# Fitting a nanobody to Mini-ribonuclease 3

How can a binder cover greasy side chains without leaving their polar neighbours short of partners? That is the problem at this mostly helical site on Mini-ribonuclease 3 from a Clostridiales bacterium, where leucine, isoleucine and phenylalanine lie beside glutamate and glutamine. All structures and binding outcomes here are computed, not measured.

Target: MKEYSPLELAFLGDAIHTLFVREYVLENFNKPMNEIHRICSHYCSATHQSEVLANLTLTDDEAEIVRRARNAKAKHTAKNAEVKDYKFATAFEALIAYLSLNGKEERLQEVLHLSVK

Starting nanobody: QVQLQESGGGLVQPGGSLRLSCAASGFTFLLMYFRWYRQAPGEEREFVAFITSLFGVTNYADSVKGRFTISRDNGKNTLYLQMNSLKPEDTAVYFCVAYYSPNKKSWGQGTQVTVSS

Predicted starting complex, target first:
């Protein structure tokens, strides 16, 4: 399996989390599409992802991936989010991809569902 | 609600091959992960094979390694178990199991595989 950098993991994890959130919102909300987009934007926001990560109890391997992703350099600046939230959101997304690529399916499901609780 | 339909079971001579299928519906197939289990008469249900969501990482029971291959076709929403070099001890009802939420899973109704001279 290719070994991805923390930013590459976050790149993949963004897609994974977005896919999950979209399916979750469509399944659980009976709303017009403009409202569906707004709800999805909330769950996928840097602020929300940061809050979810802050409330997780991490295993040692998870904590290492999170630490590396928080400390990774990024060329992108999020105009509507604090720098802390952006770094934590990147780490949350990297964690999602890490769990998926390493076959940690039960933990992945747990983390994903906590993100919409 | 996730629904599963197995097919492809039957009677085969030792050394033969069968391909089991499990068609899944009712949830985003890409986000589900799967196991195959089998149960012989009078015995406990036994793990056979596992495949992850998204990237399809696999794992097998020792008794079937090298003979059985689990796979998924995300375009057809179908899980497969290719069974080669079949032995009489592989005789069992085979079940697919889909996992799509913490503590939630769906079982197929099973398909009979009989390996006999």

Numbering runs sequentially along each chain, not by an antibody scheme. Replacements are always in the binder, whose recognition loops are CDR1, CDR2 and CDR3. Each round is compared with the template, the best design so far.

## Round 1

Problem: Y100 in CDR3 grazes target Q109 and H113. Determine whether predicted binding rises after replacing Y with T at position 100.

Solution: No, it falls steeply, and no reliable pose emerges. Such light contacts hardly explain the loss; the ring may support the loop's shape.

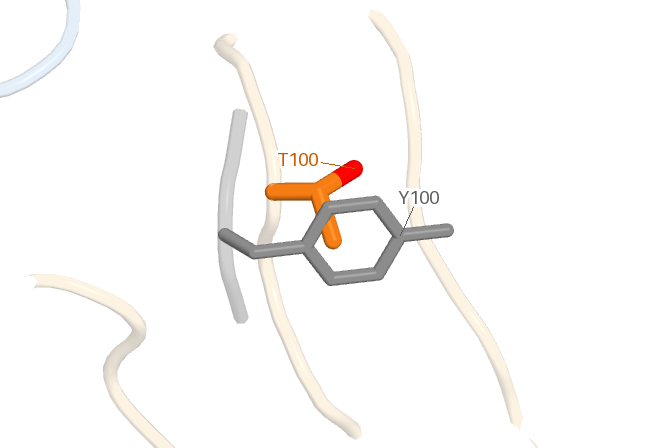
Y to T at position 100, with no target residue near enough to draw; close-ups show old side chains gray, new ones orange and target residues blue. Each close-up shows one of several predicted models, with close polar atoms joined by dashes; the discussion ignores those that don't recur across predictions.

## Round 2

Problem: F27 in CDR1 rests against target E23. In CDR2, L54 and F55 cover target I16, with F55 also reaching S100 and L101. Assume F to Y at position 27, L to F at 54 and F to G at 55. Is binding predicted to drop?

Solution: Yes, sharply, with no dependable pose. Glycine removes a hydrophobic cover, a plausible but unisolated cause.

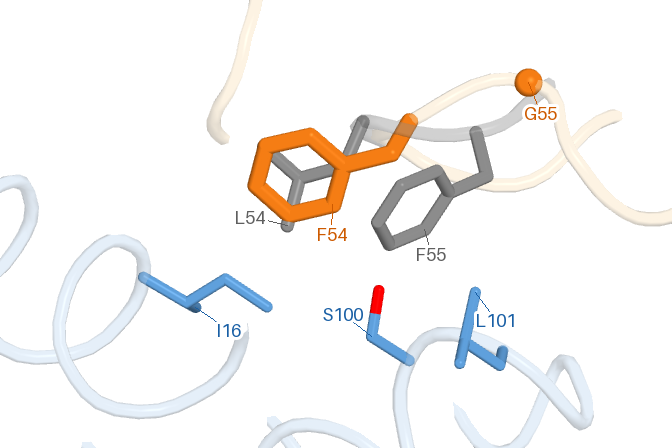
L to F at 54 and F to G at 55, with target I16, S100 and L101.

## Round 3

Problem: P102 in CDR3 lies against target Q109 and H113. Is P to S at position 102 a gain or a loss, in your view?

Solution: Seemingly a loss, as modelled, and the pose becomes uncertain. Proline probably offers rigidity and a nonpolar surface that serine lacks.

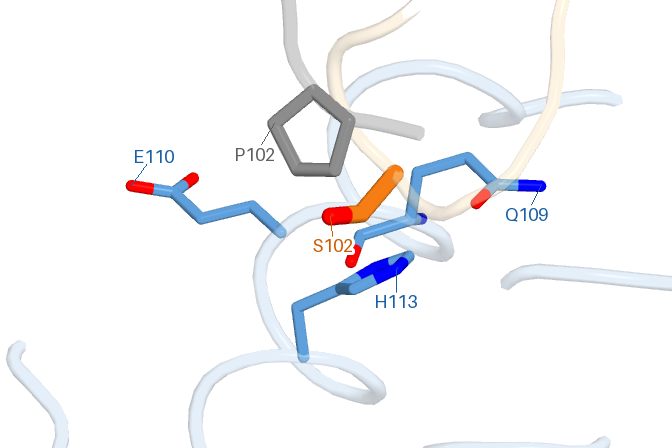
P to S at 102, overlaid on the template's pose, with target Q109, E110 and H113.

## Round 4

Problem: Binder F27 meets target E23, L30 brushes target L19, and L54 meets target I16. With F to Y at position 27, L to Q at 30 and L to M at 54, should we expect improvement?

Solution: No, expect a large decline, without a trustworthy pose. Polar glutamine may suit the L19 neighbourhood poorly, but any of these replacements could be responsible.

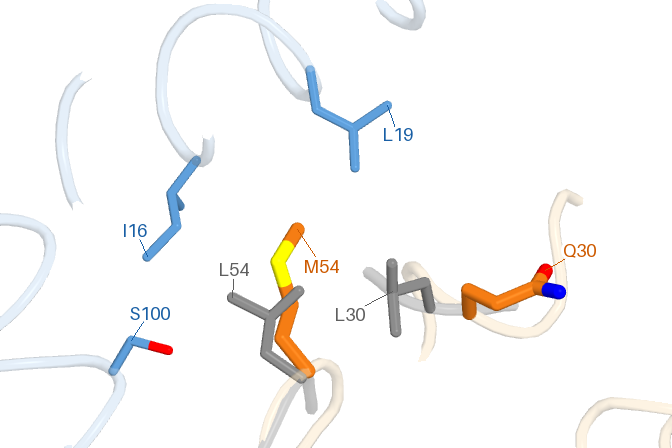
L to M at 54 and L to Q at 30, with target I16, L19 and S100.

## Round 5

Problem: In CDR1, T28 touches and hydrogen-bonds to target E23, while F29 has no lasting partner. Tell me whether T to L at position 28 with F to N at 29 affects binding.

Solution: It seems to: predicted binding improves, and both enter the template. L28 makes no stable contact and N29 only skims E23. Binder L30 now lies against E23 and bonds to it through the backbone, and F27 reaches target E27. Binder L31 leaves target L19 and E23, and F50 leaves target E105. The pair may work by reseating CDR1.

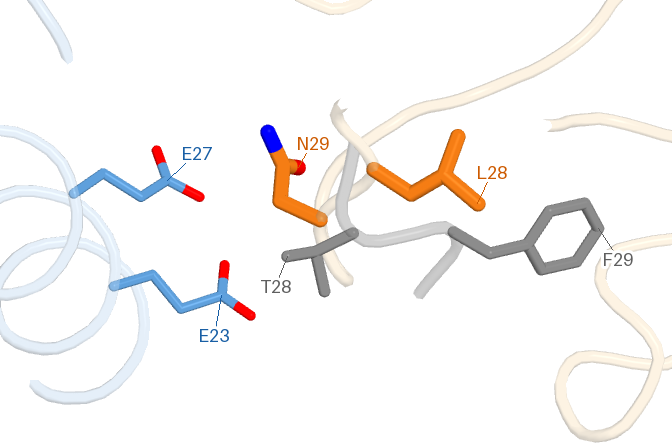
T to L at 28 and F to N at 29, overlaid in the variant's pose, with target E23 and E27.

## Round 6

Problem: Binder F27 touches target E27, and Y33 lies against target E105 and E106. Would F to L at position 27 with Y to R at 33 be expected to raise or lower binding?

Solution: Lower it greatly, most likely; no convincing pose remains. Arginine complements glutamate in charge, but that may not make up for losing the aromatic rings.

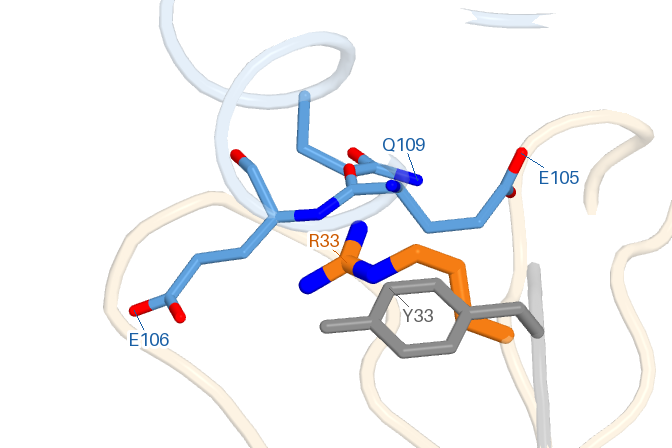
Y to R at 33, overlaid on the template's pose, with target E105, E106 and Q109.

## Round 7

Problem: L31 in CDR1 touches target F20, and its backbone bonds to target Q109. In CDR3, S101 grazes target Q109 and H113, while K105 has no regular partner. Determine whether predicted binding rises after L to F at position 31, S to G at 101 and K to E at 105.

Solution: Yes, it rises, and all three are carried forward. F31 keeps the backbone bond and spans target I16, L19, F20 and L112. G101 gains a backbone hydrogen bond to Q109, which binder P102 stops touching, and binder E105 stays unengaged. Fuller hydrophobic burial is a likely contributor, though this round cannot divide the credit.

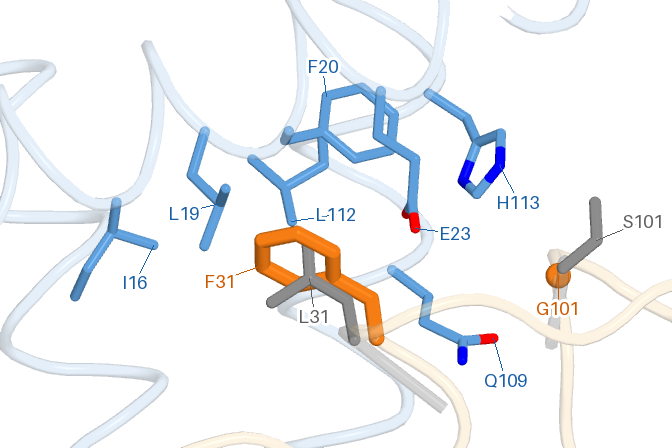
L to F at 31 and S to G at 101, with target I16, L19, F20, Q109 and L112.

## Round 8

Problem: Binder N29 skims target E23, F31 covers the target's hydrophobic patch, and N103 in CDR3 has no stable contact. Assume N to Y at position 29, F to L at 31 and N to K at 103. Is binding predicted to drop?

Solution: Yes, heavily. Y29 settles against E23 and K103 finds no partner. Of the patch, L31 holds only F20, and binder Y99 loses its backbone bond to target Q109. The thinner coverage probably matters.

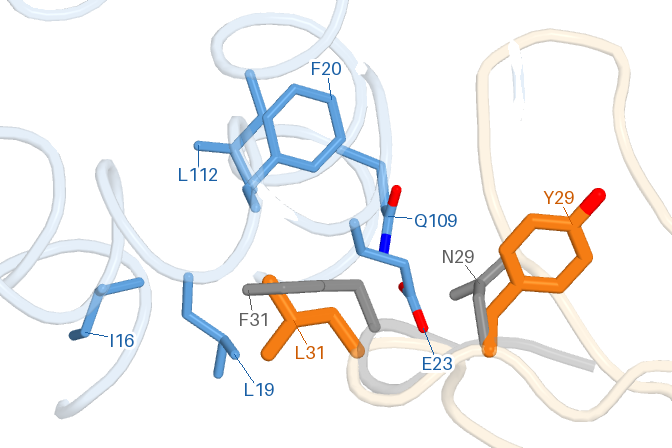
F to L at 31 and N to Y at 29, with target I16, L19, F20, E23 and L112.

## Round 9

Problem: Binder F31 covers the patch, and S53 in CDR2 hydrogen-bonds to target E105 through backbone and side chain. Would you call F to L at position 31 with S to R at 53 a gain or a loss?

Solution: Seemingly a large loss in predicted binding. L31 retreats to F20, R53 engages nothing, and binder Y99 and G101 release target Q109. A new salt bridge from binder R35 to target E106 apparently cannot compensate.

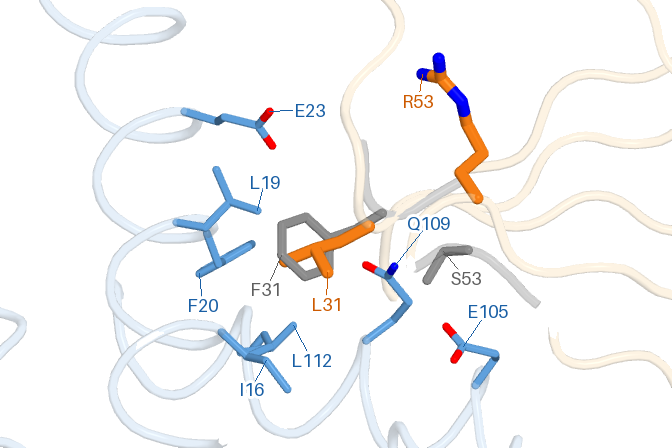
F to L at 31 and S to R at 53, with target I16, L19, F20, E105 and L112.

## Round 10

Problem: Binder F31 touches target I16, L19, F20 and L112. If we introduce F to L at position 31 alone, should we expect improvement?

Solution: No, expect a steep decline. Leucine reaches L19 and F20 but misses I16 and L112, and binder Y99 and G101 lose their bonds to target Q109. This isolates the ring's value: it probably both fills the patch and helps seat CDR3.

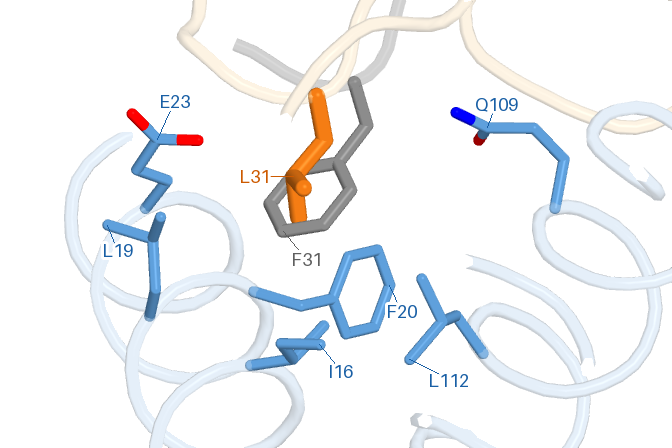
F to L at 31, with target I16, L19, F20, Q109 and L112.

## Round 11

Problem: Binder F31 sits among those same nonpolar side chains. Tell me whether F to N at position 31 affects binding.

Solution: It seems to: modelled binding weakens greatly, with no credible pose. A small polar amide is probably a poor match for this greasy surface.

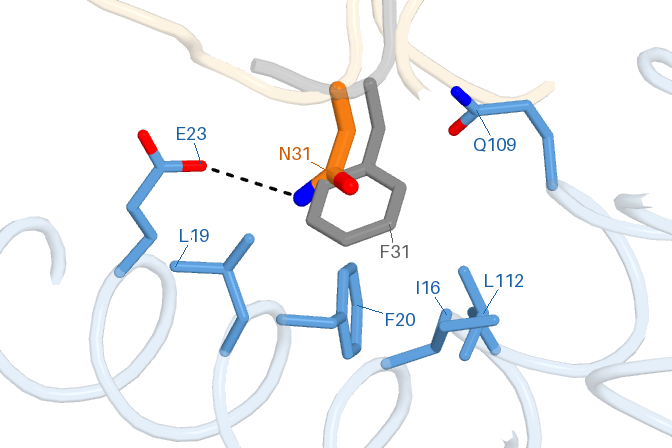
F to N at 31, with target I16, L19, F20 and L112.

## Round 12

Problem: Binder Y33 meets target E105, E106 and Q109, while T52 in CDR2 meets target G103 and E105. Would Y to F at position 33 with T to W at 52 be expected to raise or lower binding?

Solution: Lower it a great deal, most likely. F33 loses Q109, while W52 adds target L108 and binder R35 forms salt bridges to both glutamates. However, binder S53 stops bonding to E105, and L54 leaves target I16. Tryptophan's bulk may displace CDR2, although the missing hydroxyl at 33 could contribute.

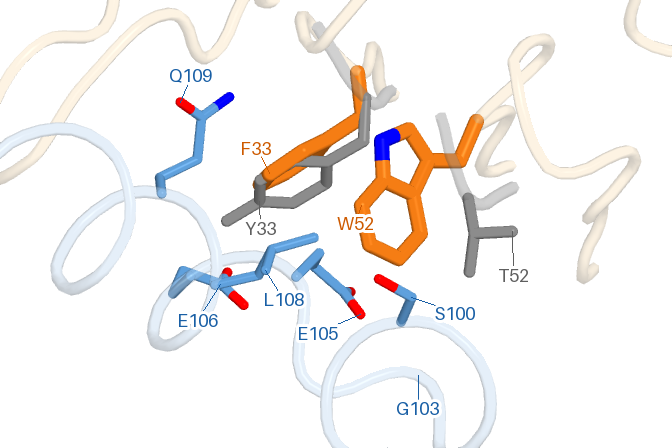
T to W at 52 and Y to F at 33, with target G103, E105, E106, L108 and Q109.

## Round 13

Problem: Binder N29 brushes target E23, F31 fills the patch, and the binder's own E105 has no lasting contact. Determine whether predicted binding rises after N to F at position 29, F to L at 31 and E to Q at 105.

Solution: No, it falls sharply. F29 and Q105 find no partners, L31 keeps only F20 from the patch, and binder L30 releases E23. Given round 10, the leucine could suffice to explain the fall.

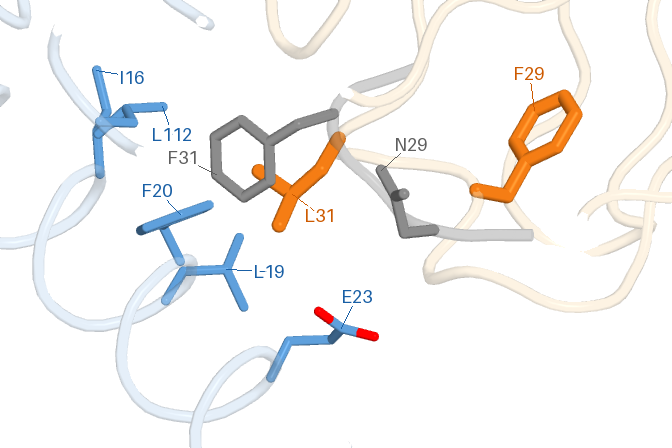
F to L at 31 and N to F at 29, with target I16, L19, F20, E23 and L112.

## Round 14

Problem: Binder F31 spans the patch, and P102 rests on target H113. Assume F to M at position 31 and P to E at 102. Is binding predicted to drop?

Solution: Yes, by a wide margin. E102 forms a salt bridge with target K117, but M31 covers only F20, and binder Y99 and G101 let go of target Q109. Flexible methionine may be no substitute for a broad ring, though losing proline could also hurt.

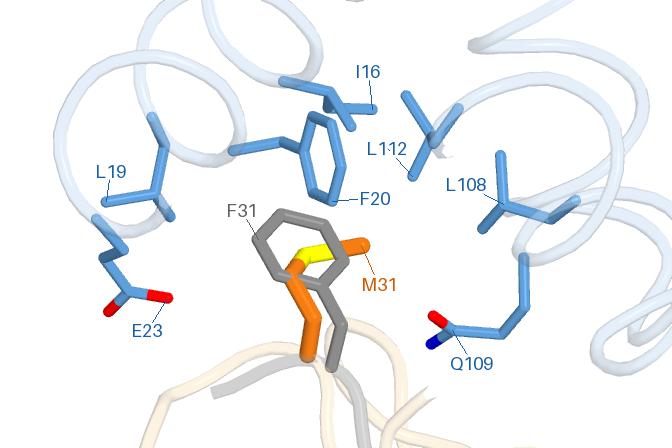
F to M at 31, with target I16, L19, F20 and L112.

## Round 15

Problem: Binder T52 lies against target G103 and E105. Is T to S at position 52 a gain or a loss, in your view?

Solution: Seemingly a gain in predicted binding, and serine joins the template. S52 keeps E105, while binder V57 now touches G103. Dropping a methyl group may ease CDR2's fit. The V57 contact also appears in losing variants, so it is not a full explanation.

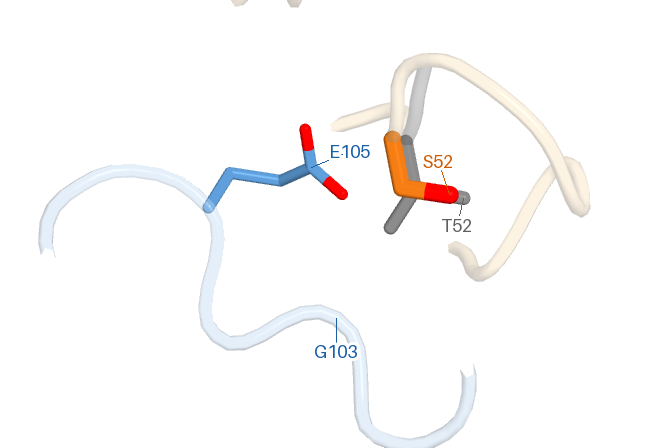
T to S at 52, with target G103 and E105.

## Round 16

Problem: Binder L30 touches target L19 and bonds to E23, S53 bonds to target E105, and P102 meets target H113. With L to T at position 30, S to R at 53 and P to T at 102, should we expect improvement?

Solution: No, expect a severe decline. None of the new residues holds a contact, and binder Y33, Y99 and G101 lose target Q109. All three loops seem loosened, so no single replacement takes the blame.

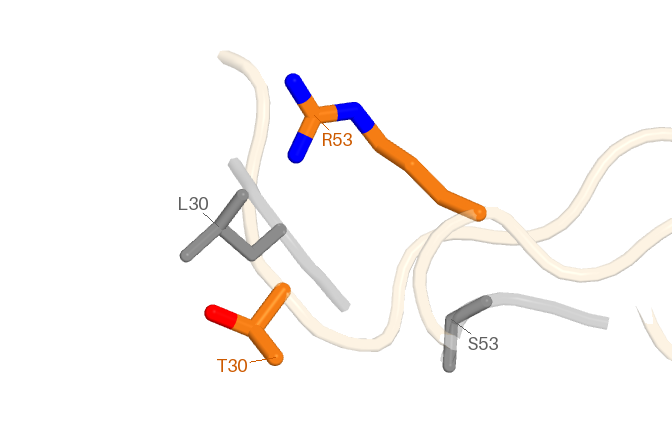
L to T at 30 and S to R at 53, overlaid in the variant's pose, with no target residue near enough to draw.

## Round 17

Problem: With S52 in the template, binder F31 still covers target I16, L19, F20 and L112. Tell me whether F to L at position 31 affects binding here.

Solution: It seems to: predicted binding weakens, though less drastically than in round 10. Leucine again misses I16 and L112, and binder Y99 loses its bond to target Q109. The smaller side chain apparently still underfills the patch.

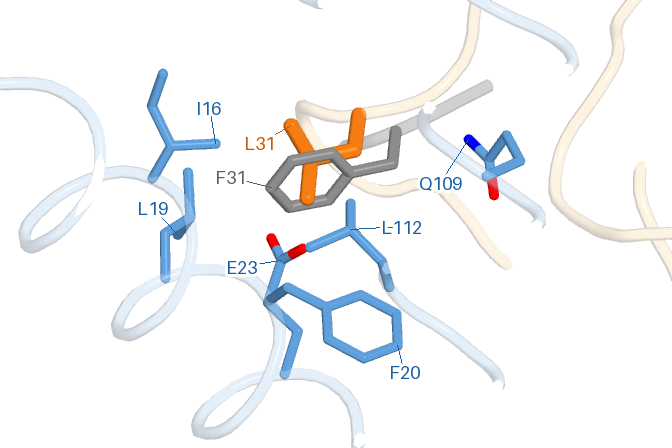
F to L at 31, with target I16, L19, F20 and L112.

## What does this target want from a binder?

The best design comes from round 15 and carries L28, N29, F31, S52, G101 and E105. It has a confidently modelled interface and is predicted to bind far better than the start.

Final nanobody: QVQLQESGGGLVQPGGSLRLSCAASGFLNLFMYFRWYRQAPGEEREFVAFISSLFGVTNYADSVKGRFTISRDNGKNTLYLQMNSLKPEDTAVYFCVAYYGPNKESWGQGTQVTVSS

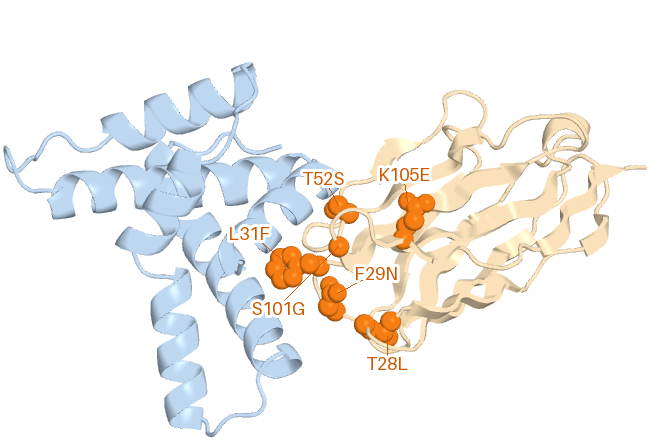
The final complex, target pale blue and binder pale orange, with side chains that differ from the start as orange spheres.

The predictions most clearly favor phenylalanine at binder position 31, spread over target I16, L19, F20 and L112. Binder L30, L54 and F55 extend that nonpolar cover, though they are never tested singly.

At the polar rim, the favored arrangement uses backbone hydrogen bonds, from binder L30 to target E23 and from F31, Y99 and G101 to target Q109. Small serines at 52 and 53 sit against target E105, with Y33 alongside. In CDR3, the models prefer tyrosine to threonine at 100 and proline to serine at 102.

The predictions disfavor smaller or polar residues at 31 and, less certainly, bulk at 52 or arginine at 33 and 53. New salt bridges appear only in variants that lose packing and hydrogen bonds, and never make up the predicted loss.